# Substitutions in a nanobody against a bacterial DNA methyltransferase-related protein

The starting design was a 118-residue nanobody modelled against a bacterial protein containing a methylated-DNA-[protein]-cysteine S-methyltransferase DNA binding domain.

Target sequence: MPRKDSKASADAQFRARVLELVAQIPRGKVVTYGQVATMVDSPRSARAVGGVLSGLKSGPPTELPWHRVINSRGGVSAPNEPHRFQVQRALLEAEGVVFRENGTCDLKAFRWVAQGWSWE

Starting nanobody: QVQLVEYGGGSVQAGGYLRLSCVASGSISRIYYNGWYRQAPGKERELVASILNDGDTNYADSVKGRFTISRDNAKNTVYLQMNSLKPEDTAVYYCAAIISSSDYDLYWGQGTQVTVSS

Numbering is sequential along each chain and follows no antibody scheme. The binder's three CDR loops and part of its framework covered the target helix carrying A90, L91 and A94. CDR2 formed salt bridges with target R27, while CDR3 reached target R84 and the loop around P60. Every structure and binding effect here was computed, not measured.

Each mutant was made from, and compared with, the best design so far, called the reference.

## I98->V + Y104->W

In CDR3, I98 touched target L91, and Y104 lay against target S58, G59 and P60. The pair was expected to lower affinity. No reliable pose emerged, so contacts could not explain the loss.

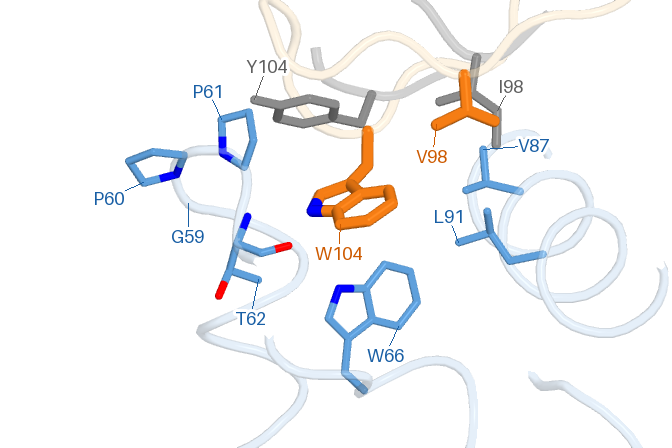
I98->V and Y104->W near target P60, W66 and L91, with old side chains gray, new ones orange and target residues blue. The close-ups each come from a single predicted structure, whose polar contacts are dashed; only those that persist from model to model count as bonds in the text.

## L52->F + D56->E

In CDR2, L52 rested on target A94, and D56 formed a salt bridge with target R27. The takeaway was that predicted binding deteriorated. The mutant could not be placed with confidence, leaving the cause open.

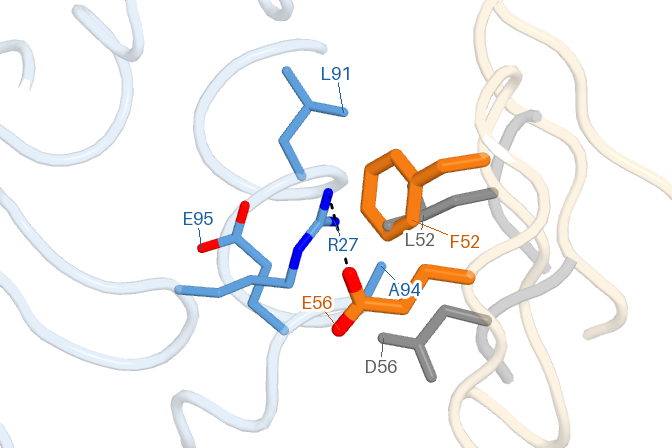
L52->F and D56->E near target R27, A94 and E95.

## D103->S + L106->Q

In CDR3, D103 paired with target R84, and L106 touched target Q86 and A90. With these substitutions, the binder's modelled hold loosened. The pose was uncertain, though losing a charge and a hydrophobic side chain may have contributed.

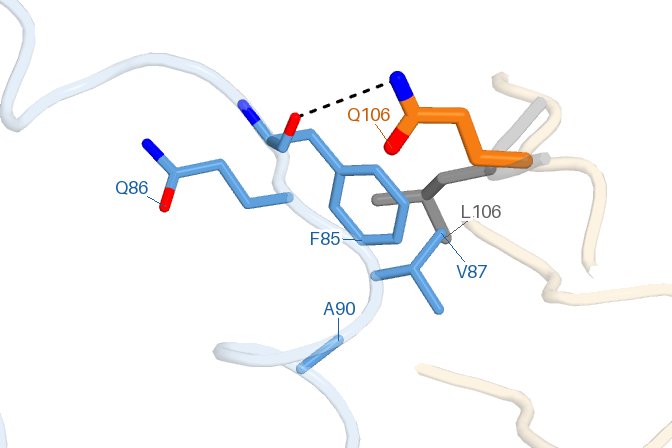
L106->Q near target Q86, V87 and A90.

## D54->W + D103->E

D54 in CDR2 and D103 in CDR3 formed salt bridges with target R27 and R84, respectively. The substitutions reduced predicted affinity. No dependable pose resulted, but removing one acid and lengthening the other could have disturbed both pairings.

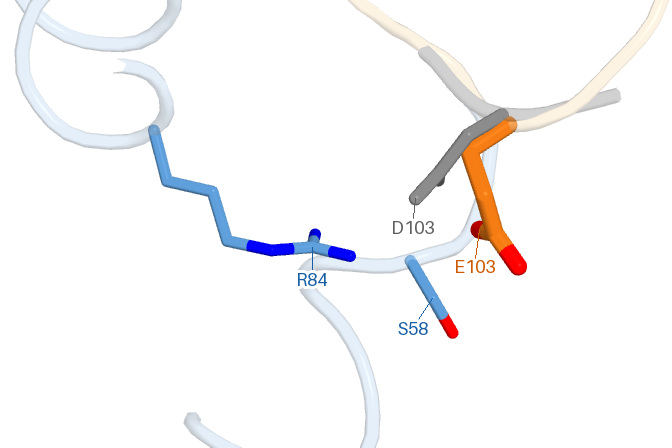
D103->E near target S58 and R84, with the mutant laid onto the reference pose.

## Y32->S + N53->T + N58->Q

Y32 in CDR1 touched target P60. In CDR2, N53 had no steady partner, while N58 contacted target A94 and hydrogen-bonded to the E93 backbone. In the model, the mutant appeared worse at binding. Its placement was too uncertain to suggest why.

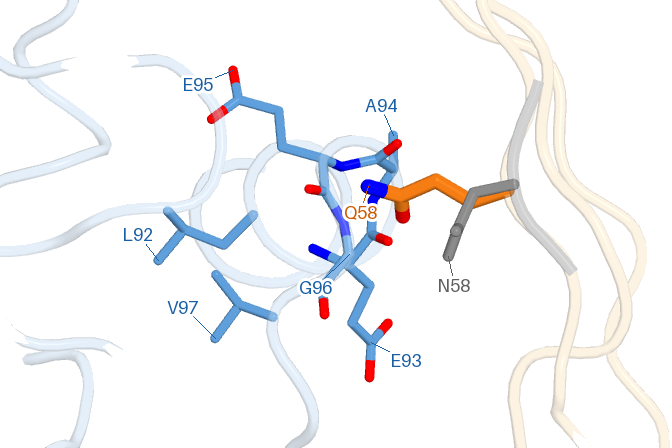
N58->Q near target E93 and A94, superimposed on the reference pose.

## Y33->F + N58->D

Y33 in CDR1 lay on target A90 and A94, and binder N58 bonded to the target's E93 backbone. What this mutant did to predicted binding was reduce it. No convincing pose was found, although a new acid near target E93 might have been repelled.

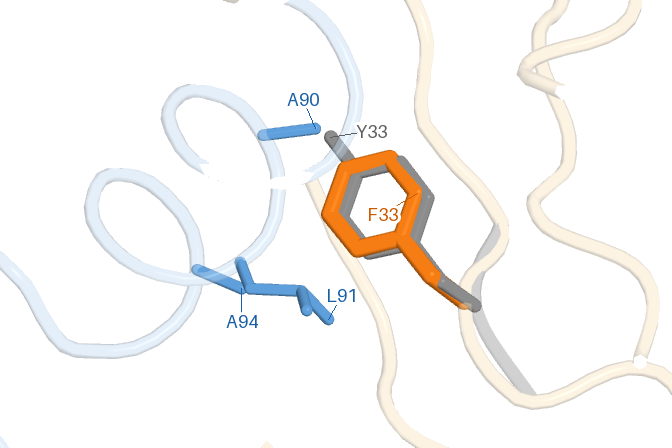
Y33->F near target A90, L91 and A94, overlaid on the reference pose.

## D56->A + Y104->W

Binder D56 paired with target R27, and binder Y104 lay along target S58 to P60. These substitutions were expected to leave affinity about intact, and the starting design remained the reference. A56 only grazed target R27, while W104 retained target G59 and P60. Either that salt bridge was dispensable or the tryptophan compensated.

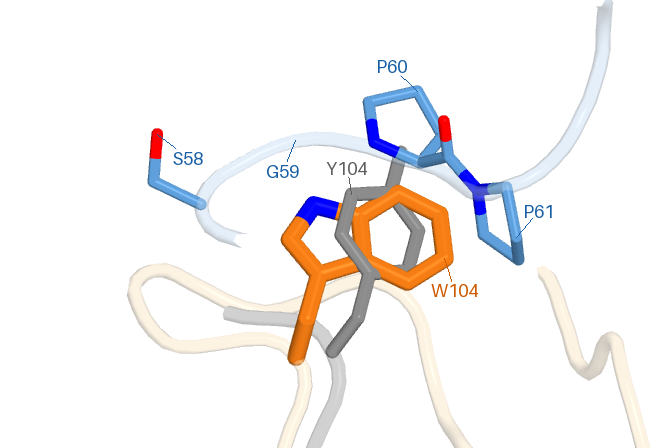
Y104->W near target S58, G59 and P60.

## L52->F + D56->E + S100->L

Binder L52 and D56 contacted target A94 and R27, respectively, while S100 in CDR3 had no steady partner. Here predicted binding improved, and the mutant became the reference.

The pose shifted. F52 spanned target R27, A94 and E95, E56 kept the salt bridge, and L100 reached target P61 and E63. Binder Y32 and Y33 gained target L91, while binder Y104 left target G59 and P60. Because the CDR2 pair alone had fared worse, S100->L made the difference in this background, perhaps by anchoring CDR3 on the target loop.

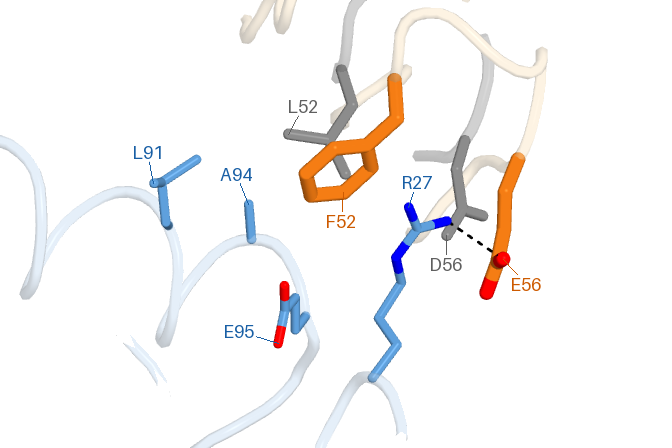
L52->F and D56->E beside target R27, A94 and E95.

## S101->Y + L106->M

In CDR3, S101 brushed target P61, and L106 rested on target Q86. With this pair, the computed hold loosened sharply. No trustworthy pose remained to show whether the bulky ring or the flexible methionine was responsible.

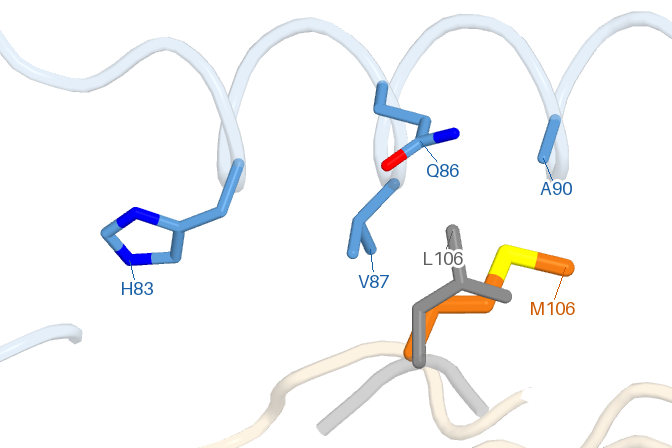
L106->M near target H83, Q86 and A90.

## D54->R + N58->Q

Binder D54 paired with target R27, and binder N58 now hydrogen-bonded to the target's A94 backbone. The substitutions reduced modelled affinity. Both interactions vanished, leaving R54 grazing target E63 and Q58 grazing target R27 and A94. Charge reversal probably disfavored the arginine site, and the longer amide may have fitted the backbone poorly.

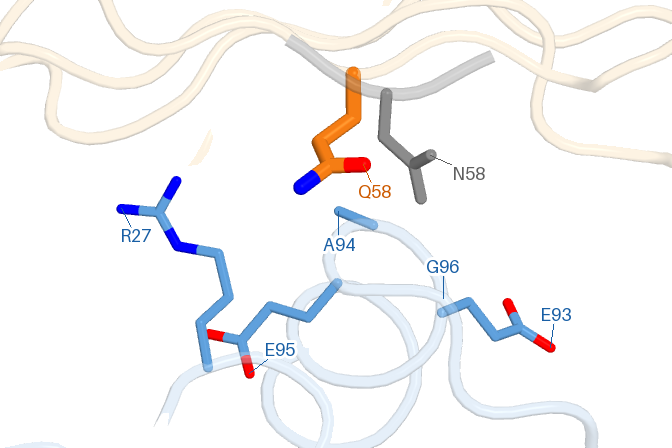
N58->Q near target R27 and A94.

## Y104->W + D105->L

In CDR3, Y104 touched target T62 and V87 and hydrogen-bonded to the T62 backbone, while D105 skimmed target H83. In the model, this mutant appeared better at binding, and it became the reference.

W104 kept the hydrogen bond and nestled among target E63, W66, V87 and L91, whereas L105 had no lasting contact. The larger ring plausibly filled this mostly hydrophobic patch better, although the two substitutions were not separated.

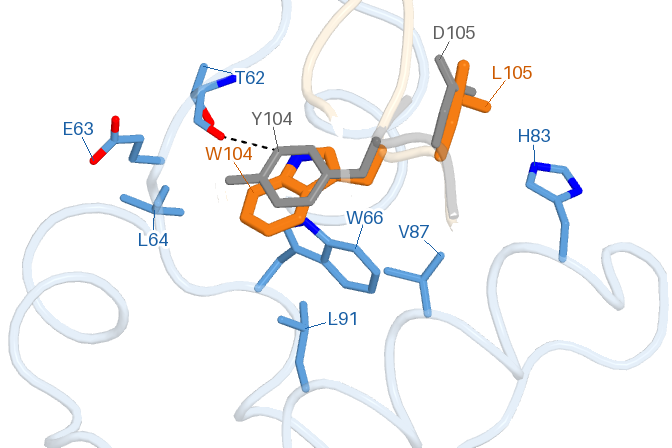
Y104->W and D105->L near target T62, W66, H83 and V87.

## F52->H + D54->Y + L100->M

Binder F52 covered target R27, A94 and E95, D54 paired with target R27, and L100 touched target E63. The effect on predicted binding was a large reduction.

H52 retained only target A94, Y54 had no steady partner, and M100 scarcely reached target G59. Binder W104 also lost its hydrogen bond. Weakening several anchors together probably explained the size of the loss.

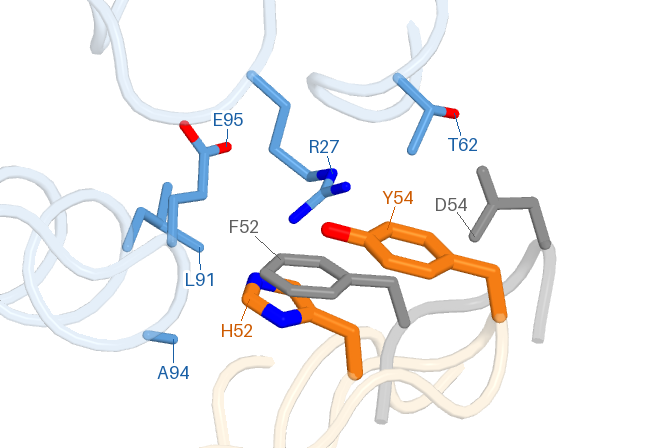
F52->H and D54->Y near target R27, A94 and E95.

## I98->V + L105->D

In CDR3, I98 contacted target V87 and L91, while L105 had no stable contact. The pair was expected to raise affinity and was carried forward.

V98 kept target L91, and the restored D105 lightly touched target H83 and V87. These contacts did not clearly explain the gain, though aspartate may have suited an exposed position better than leucine.

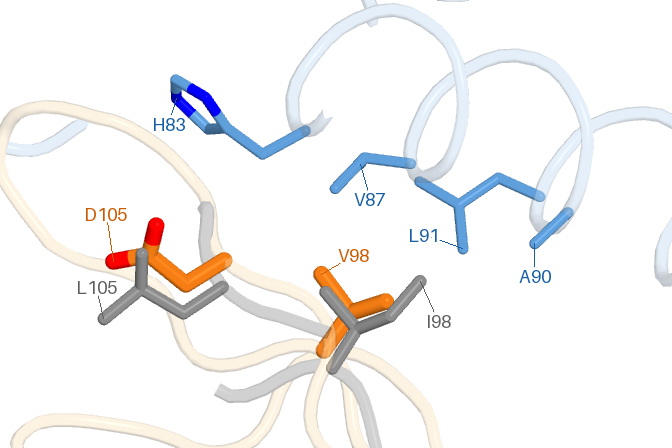
I98->V and L105->D near target H83, V87 and L91.

## N53->K + S102->W

N53 in CDR2 hydrogen-bonded to target E63, and S102 in CDR3 skimmed target L56, K57, G59 and P61. The takeaway was that computed binding deteriorated greatly.

K53 formed a salt bridge with target E63 while binder R30 lost its own, and W102 lay on target G59, P60 and P61. Lysine may simply have displaced an existing partner, but the contacts did not account for so large a loss.

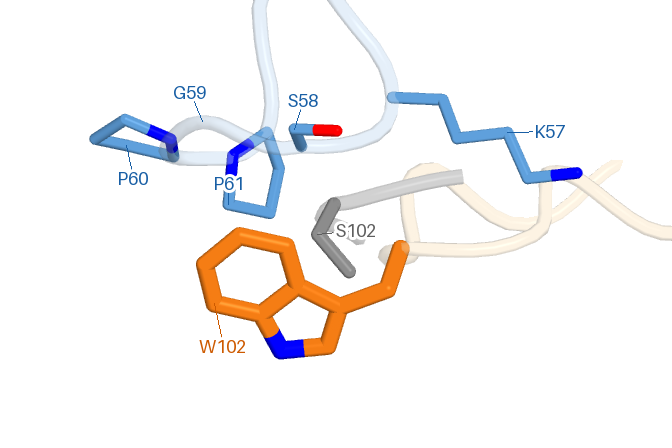
S102->W near target G59, P60 and P61.

## D54->Y + N58->I

In CDR2, D54 paired with target R27, and N58 bonded to the target's A94 backbone. With these substitutions, the predicted hold loosened markedly. There was no reliable pose, but tyrosine lacked the charge and isoleucine the amide that those interactions had used, a likely cause.

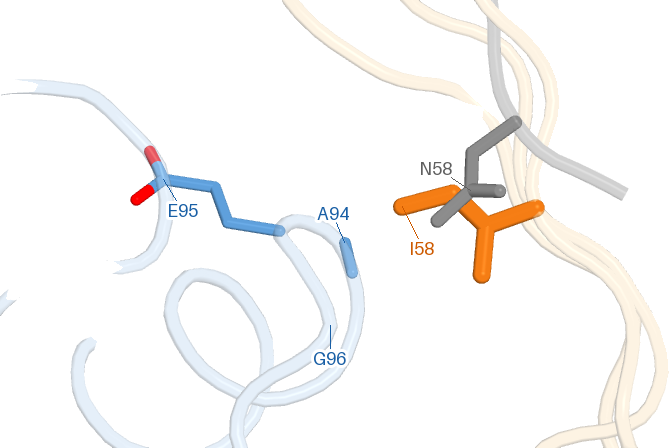
N58->I near target A94, E95 and G96.

## N53->Y + D103->Y + W104->F

Binder N53 bonded to target E63, and D103 touched target K57 and paired with target R84. Binder W104 bonded to the target's T62 backbone and filled the patch around W66. The substitutions greatly reduced predicted affinity.

Y53 leaned on target E63. Y103 spread over target L56, K57, W66 and R84 but traded its salt bridge for a hydrogen bond. F104 kept only target W66, V87 and L91. Added packing apparently could not offset the lost polar interactions and the smaller ring at 104.

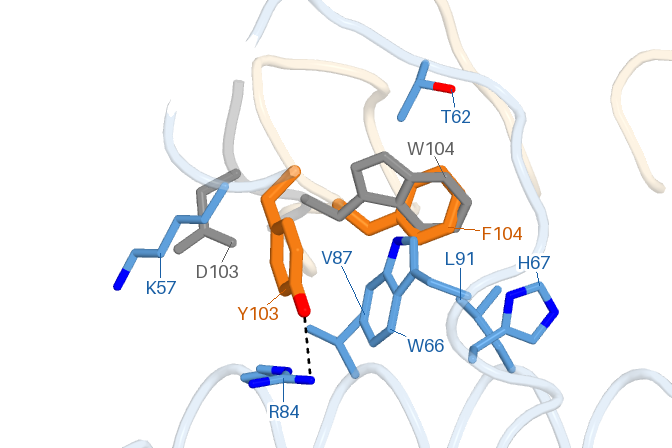
W104->F and D103->Y near target K57, W66, R84 and V87.

## Y33->V + S101->E

Y33 in CDR1 lay on target L91 and A94, and S101 in CDR3 brushed target P61. In the model, the mutant appeared better at binding, and it became the reference.

V33 kept target A94, and binder E101 remained marginal. Binder L47 gained target E93, and binder S50 gained packing and a backbone hydrogen bond at target A94. However, the binder lost its hydrogen bonds from N53 and W104, and its D103 left target K57. The smaller valine may have let the helix settle closer, though its effect was not isolated.

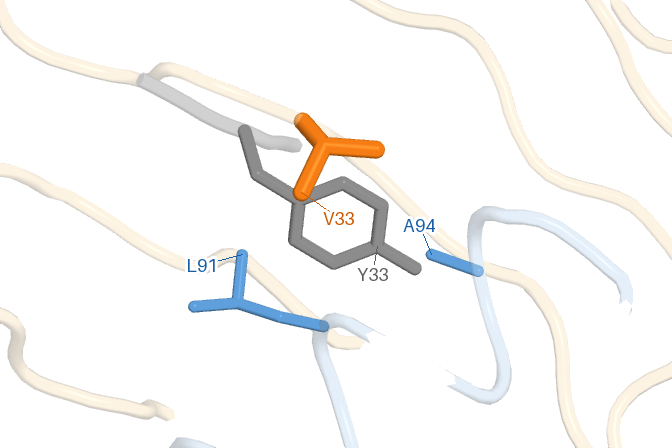
Y33->V near target L91 and A94.

## D54->T + D105->P

Binder D54 paired with target R27, and binder D105 now hydrogen-bonded to target H83. What this mutant did to predicted binding was reduce it.

T54 hardly reached target R27, and P105 rested on target P61 and V87. Binder D103 lost its salt bridge, L100 left target E63, and W104 left target W66, suggesting that proline had reshaped CDR3.

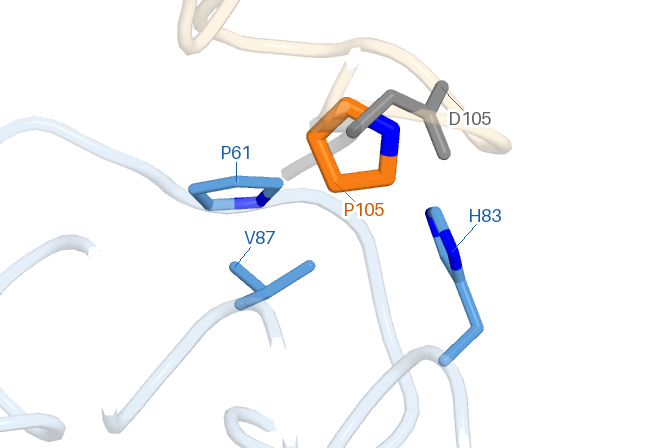
D105->P near target P61, H83 and V87.

## The resulting design and what the target favored

The best design carried Y33->V + L52->F + D56->E + I98->V + S100->L + S101->E + Y104->W. It was predicted to bind far better than the start, with a confidently modelled interface.

Final sequence: QVQLVEYGGGSVQAGGYLRLSCVASGSISRIYVNGWYRQAPGKERELVASIFNDGETNYADSVKGRFTISRDNAKNTVYLQMNSLKPEDTAVYYCAAVILESDWDLYWGQGTQVTVSS

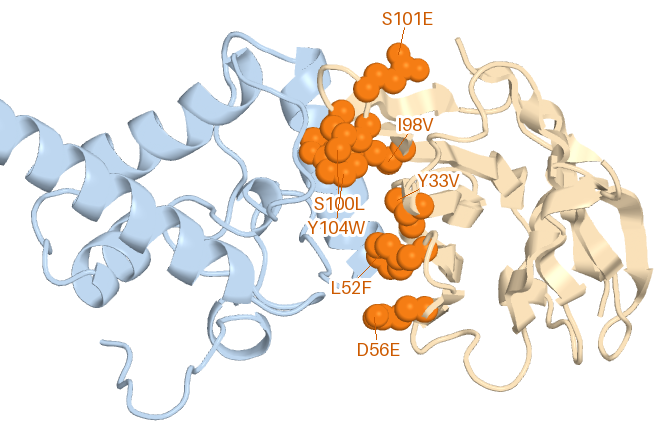
The whole final complex, with the target pale blue, the binder pale orange and side chains differing from the start as orange spheres.

The predictions favored hydrophobic cover for the target helix from V87 to A94, with compact valines at binder positions 33 and 98, phenylalanine at 52, tryptophan at 104 and leucine at 106. Leucine at 100 engaged the neighboring target loop. Around this core, they favored binder acids at 54 and 56 for target R27, aspartates at 103 and 105 for target R84 and H83, and asparagine at 58 for the target backbone.

The predictions argued against replacing binder N53, D54, N58, D103 or L106, since every such mutant fared worse, although always alongside other substitutions. Mutants with new aromatic rings at binder positions 101 to 103 fared especially poorly. Context mattered too: V98 with W104, and F52 with E56, each lowered predicted binding in the starting design, yet all four belonged to the best one.